The surface this antibody covers is mostly loop, with a few strand residues beneath. It is rich in lysine, edged by acidic residues, and broken by a stretch of proline, alanine and threonine. It belongs to a membrane protein from Marinomonas ushuaiensis, and the sequence shown may be only one domain of it. The structures and binding effects described here are plausible, but all of them are computed predictions, not measurements.

Target sequence: MEVKRFDSAEPYDAKGHFNMSAMRLQGKGVTNLEDYWVGFSTFLPGGGADKASAPTGKVYVVLKGEMTVTSSDGEVILGQYDSCYLPPNTERSIENKTNNPVQMLVISPN
Starting antibody, heavy-chain and light-chain variable domains: VH: QVQLQQSGAELVKPGASVKLSCTPSGFTYTGLAVQWVKQRPEQGLEWIGRIVPKYGKTKYDPKFQGKATITADTSSNTAYLQLSSLTSEDTAVYYCASVDPGDDDDYYFEYWGQGTTVTVSS VL: DIEMTQSPSSLGVSVGEKVTMSCKSSQNDDSFGGAGLFLAWYQQKPGQSPKLLIYWVSKRHSGVPDRFTGTGSGTDFTLTISSVKAEDLAVYYCQQGGGGTFTFGAGTKLELK

Modelled complex:
């Protein structure tokens, strides 16, 4: 069993993201987990990520607030405990269009 | 300016050990991984393993388990590659490599050190 | 173990020619939502460290000329140089990086004829 304490997580600057804080909780050398990684992101009002795609699929799980996710298939609003899967190479943007912070998990294979 | 500074060339005898160093500078994130790569004369590239110096987490290619030991100094993010029981097969240039993490999907070697030549001769 | 097979092992060209070189992986990387997507290409000139050209199959690293194009999917990948310059004479390596382990191909040497 390998524990990562949230208070020990170090934020990093995620390219193409703005008005937000990104942290890694598991994987990518933060822990011994190698099959995937788990990130924790906090978005201020108006915070988000620019239109981009990634080579791996992503799962978003909203823990607090409402996050707007836009892709070629349209726009969805994810509330608390909603989740979505974005397949590999899906072009998307995300934005906190509310006046409250959004907290969201990001889960991705390596 | 992002750089990976490696230690100088080594001339060593068979059966000895050697310890090479790689010190990152100019990176914005301190939890970066430092990779080690071997290139024998006129040969291709072989990944040895990596360490994340801040967390001390290592991973090795199975072919180098028992030959290579990767360690780090967490305060400087300096990574070390120790090679044991040296033979002529260990004569190579050893590179360190890393990426300045800004994308979450950073499984490539963006920055390379200058290489350290290790020569094993009797 | 993932193996990366590059072909040809060497290639003679004239300045201005279009060249294509191949990289094949022994396995499709089908981890969570992925499909062999962590493929990179490196250029290495004699006496120098490798330099990153292409990552994520097709994305050019900063400062890489647009004559270099990466394509491919699944297990089959290609590096194309649309019009070779003398400074492009080097060995080219592909690399797979999925799952946090890394495997290089044996390289394709580009030589001037």

Residues are numbered sequentially along each chain, not by an antibody scheme. In the starting model, the heavy chain does most of the work. In CDR-H1, Y29 packs on target E10 and Y12, and T30 hydrogen-bonds to E10. In CDR-H2, V52 and Y55 pack on target G29 and V30, while K54, K57 and K59 form salt bridges with E10, E2 and E34. CDR-H3 brings three aspartates to the basic patch: D104 pairs with R24, D105 with K58 and D106 with K28. Beside them, Y107 reaches K28 and N110. The light chain adds a mostly nonpolar edge, with F32, L37, F38 and W56 lying against target P109, P55 and their neighbours. This is the first working design, and each mutant below is compared with the working design of its moment.

The first mutant combines two heavy-chain changes, Y55D in CDR-H2 and D105S in CDR-H3. It ranks far worse. In the working design, Y55 packs on target V30, while D105 packs on P55, hydrogen-bonds to T56 and forms a salt bridge with K58. Neither new residue is placed reliably in the model. Serine has no charge to offer K58, which probably contributes, but the pair cannot show how the loss divides. The working design stands.

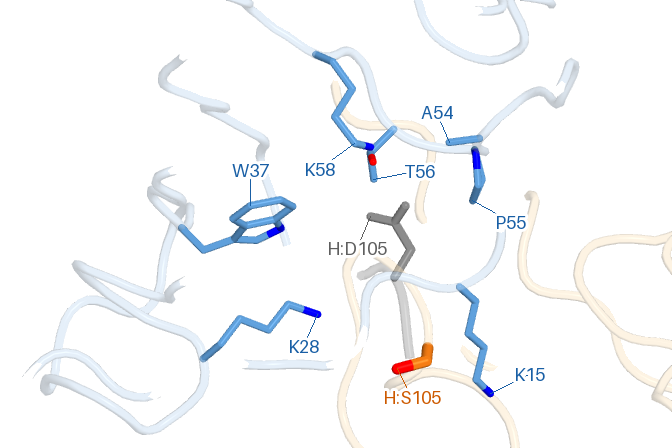
Heavy-chain D105S, with the old side chain in gray, the new one in orange and target residues including P55, T56 and K58 in blue. Throughout, dashed lines are the polar contacts of just the one model drawn; the text counts only contacts that most of the models share.

Next comes a single heavy-chain change in CDR-H2, Y55V. Predicted affinity decreases, though less drastically than in the previous mutant. Y55 packs on target V30, and the model gives V55 no dependable position there. Valine is nonpolar like its partner but smaller and without a ring, so the likely loss is aromatic contact area. Y55 is kept.

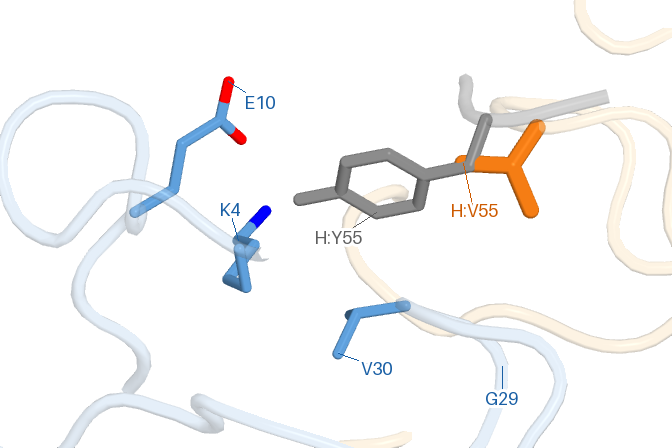
Heavy-chain Y55V, shown near target K4, E10, G29 and V30.

Two heavy-chain changes follow: T30S in CDR-H1 and V52N in CDR-H2. This mutant underperforms the working design in silico. T30 had hydrogen-bonded to target E10 and V52 had packed on G29; neither replacement settles into a trustworthy pose. Asparagine is polar where valine was nonpolar, which may weaken the packing, but T30S changes at the same time and its share is unknown. Neither change is carried forward.

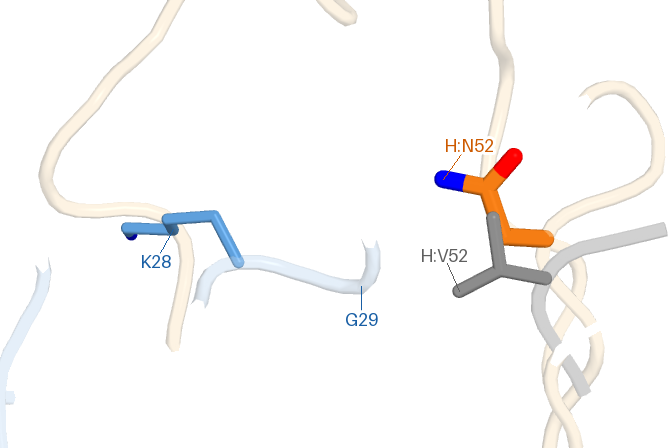
Heavy-chain V52N, shown with target K28 and G29.

Another heavy-chain pair joins V52S in CDR-H2 to G102A in CDR-H3. Computed binding goes down by a large margin. V52 packs on target G29, and G102 shares a backbone-to-backbone hydrogen bond with K15. The model is unsure where either new residue lies. Serine is smaller and more polar than valine, a plausible handicap against G29, but the contacts do not explain so large a drop. The working design is unchanged.

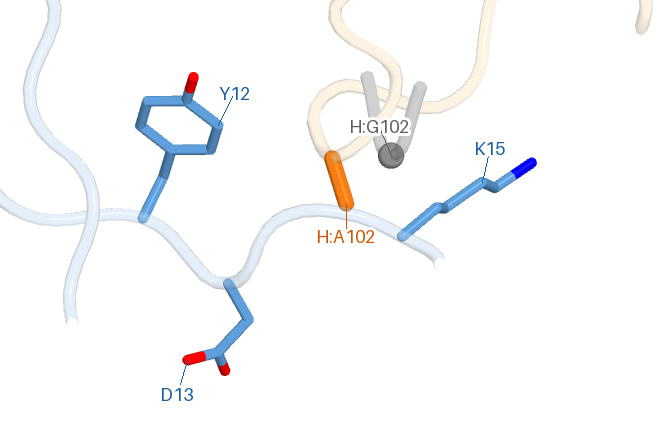
Heavy-chain G102A, shown with target Y12, D13 and K15.

The next mutant changes both chains, with heavy-chain G102S in CDR-H3 and light-chain F38Y in CDR-L1. It is predicted to strengthen binding. S102 keeps the backbone-to-backbone hydrogen bond with target K15. Y38 still packs on P55 and T56, gives up F38's packing on N110, and gains a hydrogen bond to T56. Elsewhere, heavy-chain D106 gains a salt bridge with R24. Tyrosine's hydroxyl, absent from phenylalanine, probably accounts for the new bond to T56, though the improvement belongs to the pair. Both changes enter the working design.

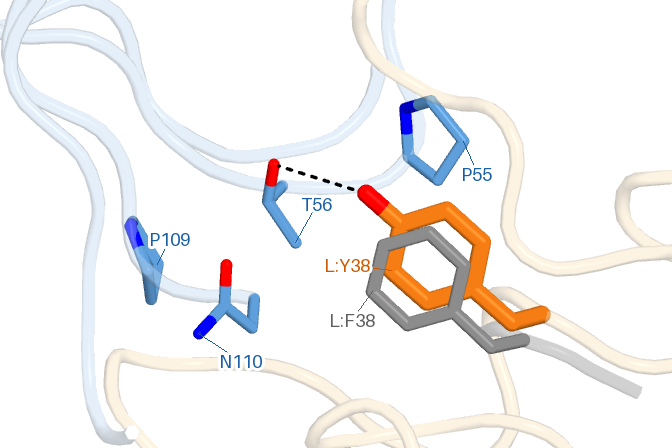
Light-chain F38Y, shown with target P55, T56, P109 and N110.

Now two heavy-chain CDR-H3 residues change together, P101L and Y107F. The mutant ranks far worse. P101 had made a backbone hydrogen bond to target R24, while Y107 had both packed on and hydrogen-bonded to N110. Neither L101 nor F107 has a pose that can be relied on. Phenylalanine keeps the ring but lacks the hydroxyl, so it likely forfeits the bond to N110; how much P101L costs is not separable. Both changes are dropped.

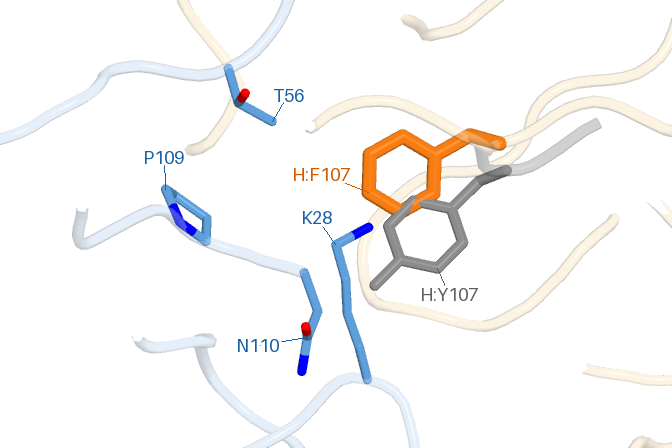
Heavy-chain Y107F, shown with target K28, T56, P109 and N110.

Heavy-chain T30K in CDR-H1 is paired with V52I in CDR-H2. Predicted affinity decreases. T30's hydrogen bonds to target E10 disappear, and K30 finds no lasting partner, even though its charge is opposite to that of E10. I52 still packs on G29. K57 gains a hydrogen bond to N32 but stops packing on T31, D106 loses its salt bridge with R24, and light-chain Y38 loses its bond to T56. The contacts record these losses without showing which change causes them. T30 and V52 remain.

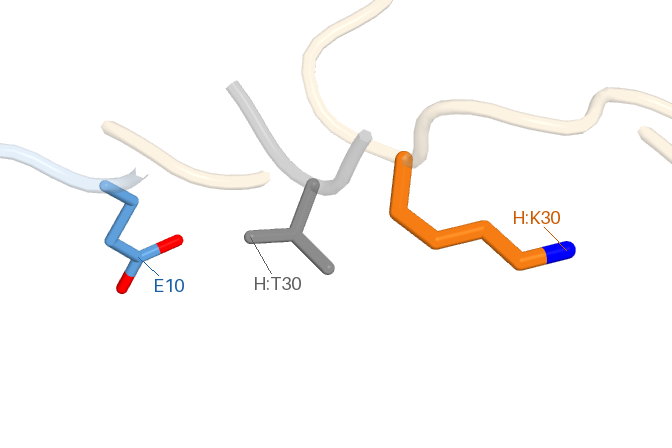
Heavy-chain T30K, shown with target E10.

The following mutant carries heavy-chain Y29I in CDR-H1 and light-chain G33P in CDR-L1. Computed binding falls steeply. Y29 packs on target E10 and Y12, whereas G33 only grazes P88. Neither substitute is modelled with any certainty. Isoleucine is nonpolar but has no aromatic ring to set against Y12, which may explain part of the fall; G33P could also contribute. The working design keeps both original residues.

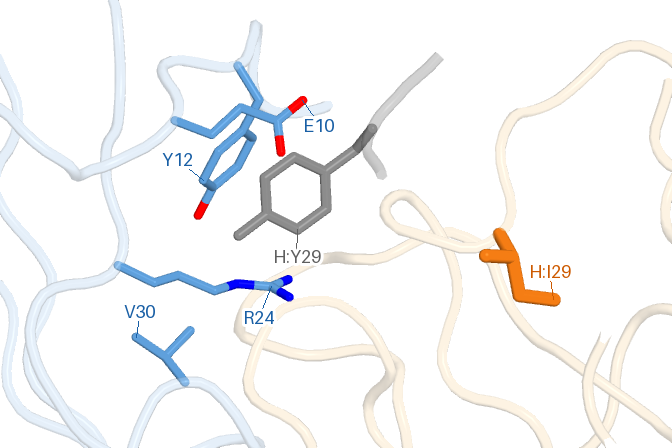
Heavy-chain Y29I laid onto the earlier design's pose, near target E10, Y12, R24 and V30.

Position 33 of the light chain changes again, this time to histidine, alongside heavy-chain P101A in CDR-H3. This G33H and P101A mutant ranks far worse. P101 makes a backbone hydrogen bond to target R24, and G33 lies at the fringe of P88. Both replacements are left without a clear position. Alanine removes proline's ring, which may loosen the backbone, but the contacts cannot say which change matters more. Neither is adopted.

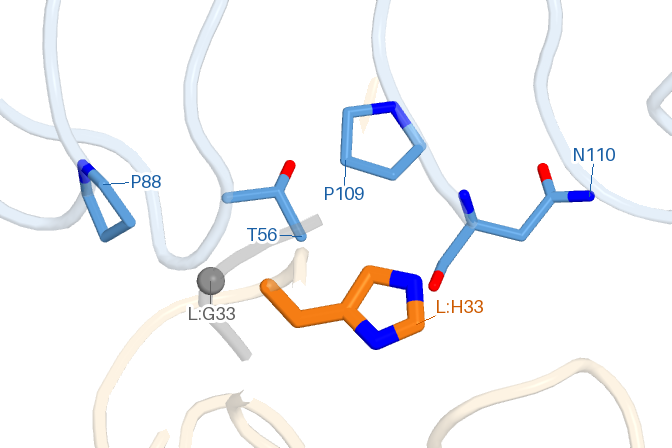
Light-chain G33H laid onto the earlier design's pose, near target T56, P88, P109 and N110.

Two heavy-chain tyrosines are replaced next, by Y29W in CDR-H1 and Y107V in CDR-H3. The mutant underperforms badly in silico. Y29 had packed on target E10 and Y12, and Y107 had packed on and hydrogen-bonded to N110. The model commits to neither W29 nor V107. Valine has neither ring nor hydroxyl, so losing the N110 contacts is a reasonable inference; the effect of the larger tryptophan remains unresolved. The working design holds.

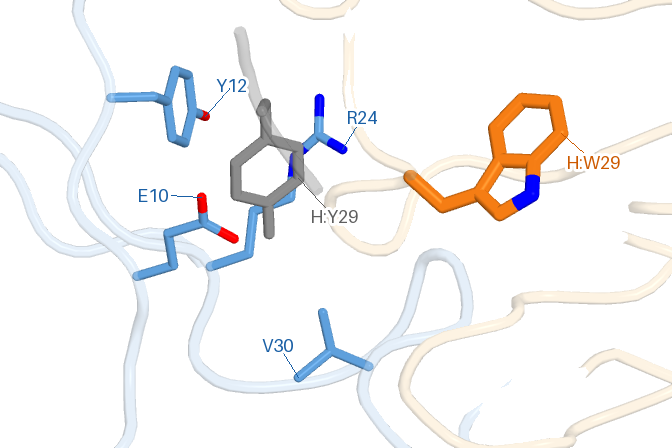
Heavy-chain Y29W laid onto the earlier design's pose, near target E10, Y12, R24 and V30.

A lone light-chain change, L37Y, falls in CDR-L1. It ranks about the same as the working design. L37 has only marginal contact with target P55, and Y37 packs on it. The larger aromatic side chain probably helps make that contact, yet the added packing brings no predicted gain. The contacts do not explain why. L37 is retained.

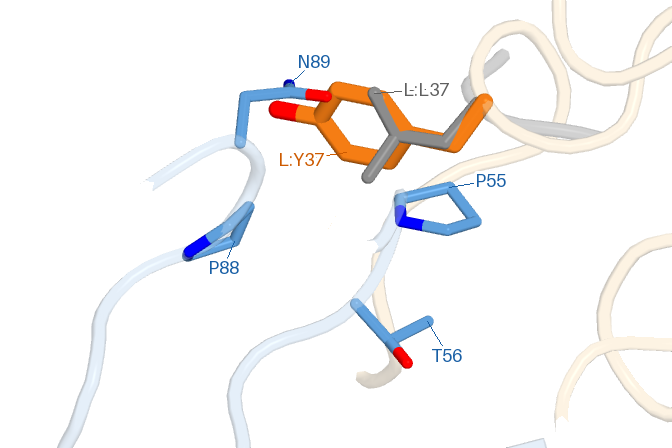
Light-chain L37Y, shown with target P55, T56, P88 and N89.

Heavy-chain P101W is tested alone in CDR-H3. It is predicted to weaken binding severely. P101 contributes a backbone hydrogen bond to target R24, and W101 has no pose worth trusting. Tryptophan is far bulkier and lacks proline's backbone-restraining ring, so the loop may no longer hold its shape. With no second change present, the loss belongs to this substitution. P101 stays.

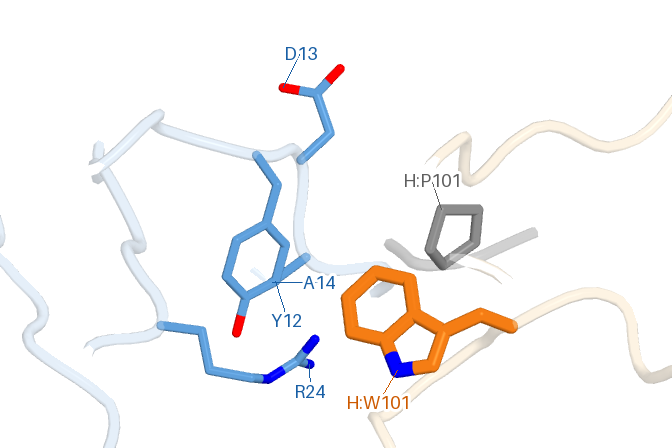
Heavy-chain P101W, shown with target Y12, D13, A14 and R24.

Here heavy-chain D105S in CDR-H3 stands by itself. Its rank drops far below that of the working design. D105 packs on target P55, hydrogen-bonds to T56 and forms a salt bridge with K58, while S105 cannot be placed with assurance. Loss of the negative charge facing K58 is the likeliest reason. This result shows that D105S is damaging without any partner change, so D105 remains.

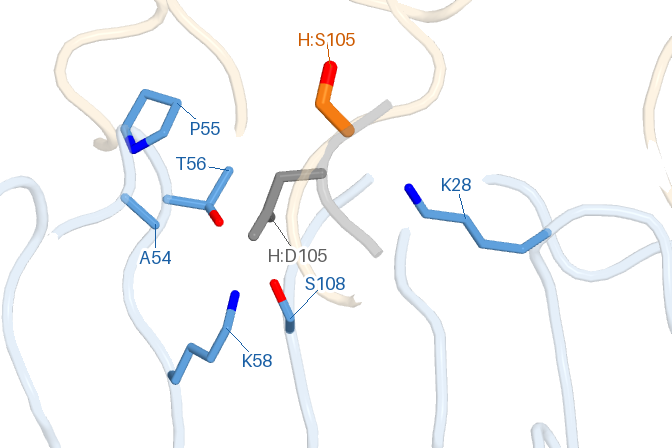
Heavy-chain D105S, shown with target K28, A54, P55, T56, K58 and S108.

In CDR-L3, the light chain takes the single change G100Y. The mutant outperforms the working design in silico. G100 had little contact with target N110; Y100 packs on both K28 and N110. Heavy-chain Y107 also gains packing on K28 and a hydrogen bond to W37, while P101's backbone bond and D106's salt bridge, both to R24, are lost. A large aromatic side chain in place of glycine probably supplies the added contact surface. G100Y joins the working design.

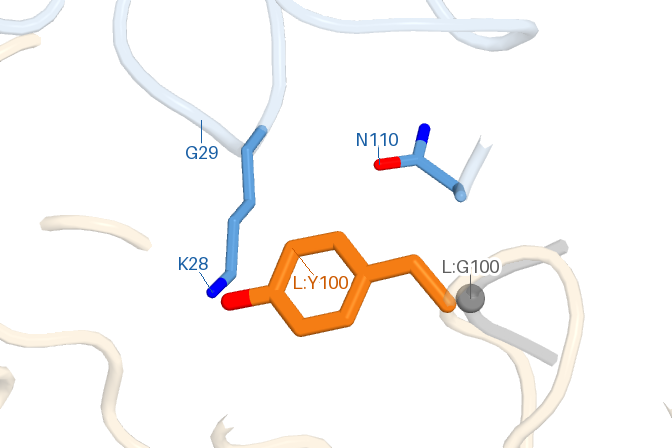
Light-chain G100Y, shown with target K28, G29 and N110.

Heavy-chain Y107T in CDR-H3 is combined with light-chain D30N in CDR-L1. Computed binding goes down. Y107 had packed on target K28 and N110 and hydrogen-bonded to W37 and N110; T107 keeps no stable contact. Position 30 of the light chain has none before or after. Y29 shifts too, gaining contacts with D13 but no longer packing on E10. Threonine retains a hydroxyl but is much smaller and has no ring, which plausibly costs the packing. Neither change is kept.

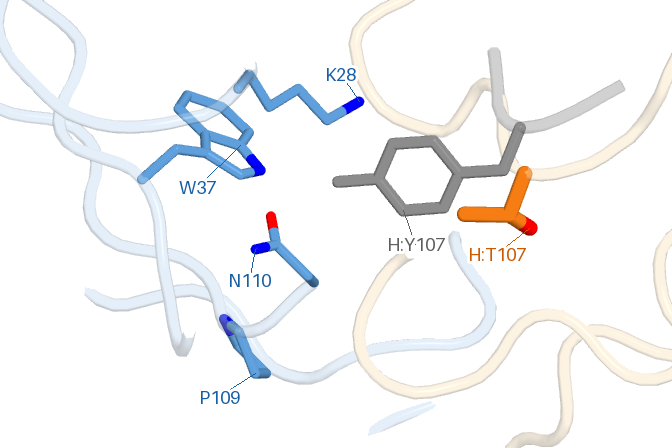
Heavy-chain Y107T, shown with target K28, W37, P109 and N110.

Heavy-chain A33Y in CDR-H1 comes with S102G in CDR-H3, which restores the starting glycine. The mutant ranks better. A33 had no steady target contact; Y33 packs on target K28 and G29, and its side chain hydrogen-bonds to their backbone. G102 exchanges S102's backbone link to K15 for a backbone hydrogen bond to K28. Around it, D100 packs on K15 and P101 on Y12, while D104 gives up its bonds to Y12, R24 and K28. Tyrosine's size and hydroxyl probably explain the new contacts at position 33, but the gain is shared by the pair. Both changes are accepted.

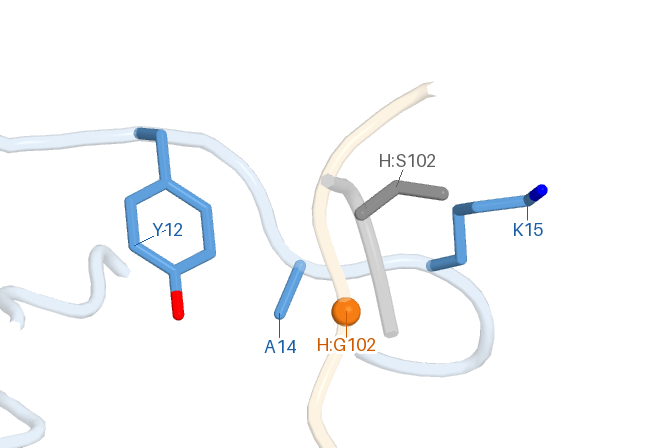
Heavy-chain S102G, with the old binder laid onto the new pose, near target Y12, A14 and K15.

This mutant is the overall best, and it ranks far better than the starting antibody. It differs at three positions: heavy-chain A33Y and light-chain F38Y and G100Y.

Final design: VH: QVQLQQSGAELVKPGASVKLSCTPSGFTYTGLYVQWVKQRPEQGLEWIGRIVPKYGKTKYDPKFQGKATITADTSSNTAYLQLSSLTSEDTAVYYCASVDPGDDDDYYFEYWGQGTTVTVSS VL: DIEMTQSPSSLGVSVGEKVTMSCKSSQNDDSFGGAGLYLAWYQQKPGQSPKLLIYWVSKRHSGVPDRFTGTGSGTDFTLTISSVKAEDLAVYYCQQGGGYTFTFGAGTKLELK

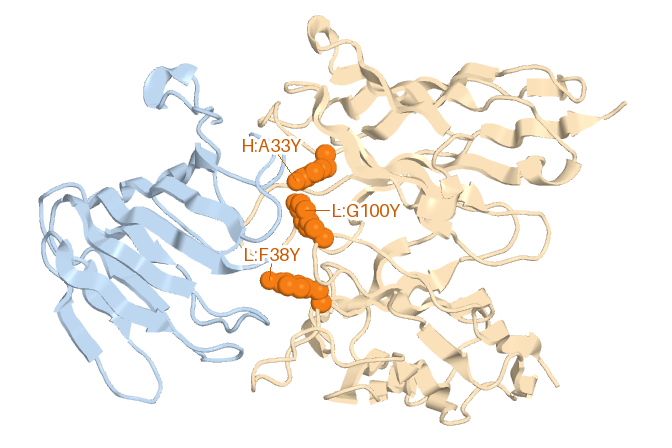
The whole final complex, with the target in pale blue, the binder in pale orange and the changed side chains as orange spheres.

What the predictions favor for this target is a heavy chain rich in tyrosine and acid, supported by an aromatic light-chain edge. In CDR-H3, aspartates suit the basic patch formed by R24, K28 and K58. D105S alone is strongly unfavorable in the earlier pose; in the final model D104 takes over K58 and T56, while D105 packs on K15, so the acidic run is best treated as a unit. P101 is also best left alone: tryptophan fails by itself, and leucine and alanine fail in pairs. Position 102 accepts glycine or serine in improving pairs, while alanine appears only in a losing one.

Tyrosine is favored at heavy-chain 55, where valine alone ranks worse. It also looks preferable at 107, which needs both ring and hydroxyl to serve N110, and at 29, beside E10 and Y12, though every test of those two came with a second change. T30 facing E10 and V52 against G29 are sensible to keep, with the same doubt. The lysines at 54, 57 and 59 meet acidic E10, E2 and E34, and were never varied.

At the edges, added aromatic reach is promising. Light-chain Y100 improves the prediction alone, while heavy-chain Y33 and light-chain Y38 do so only within pairs. More contact is not always better, since light-chain L37Y gains packing without gaining rank. Light-chain G33 is a poor place to experiment, as both pairs that altered it fell sharply. The main things to avoid are removing acid from the basic patch, trimming the contacting tyrosines and disturbing P101.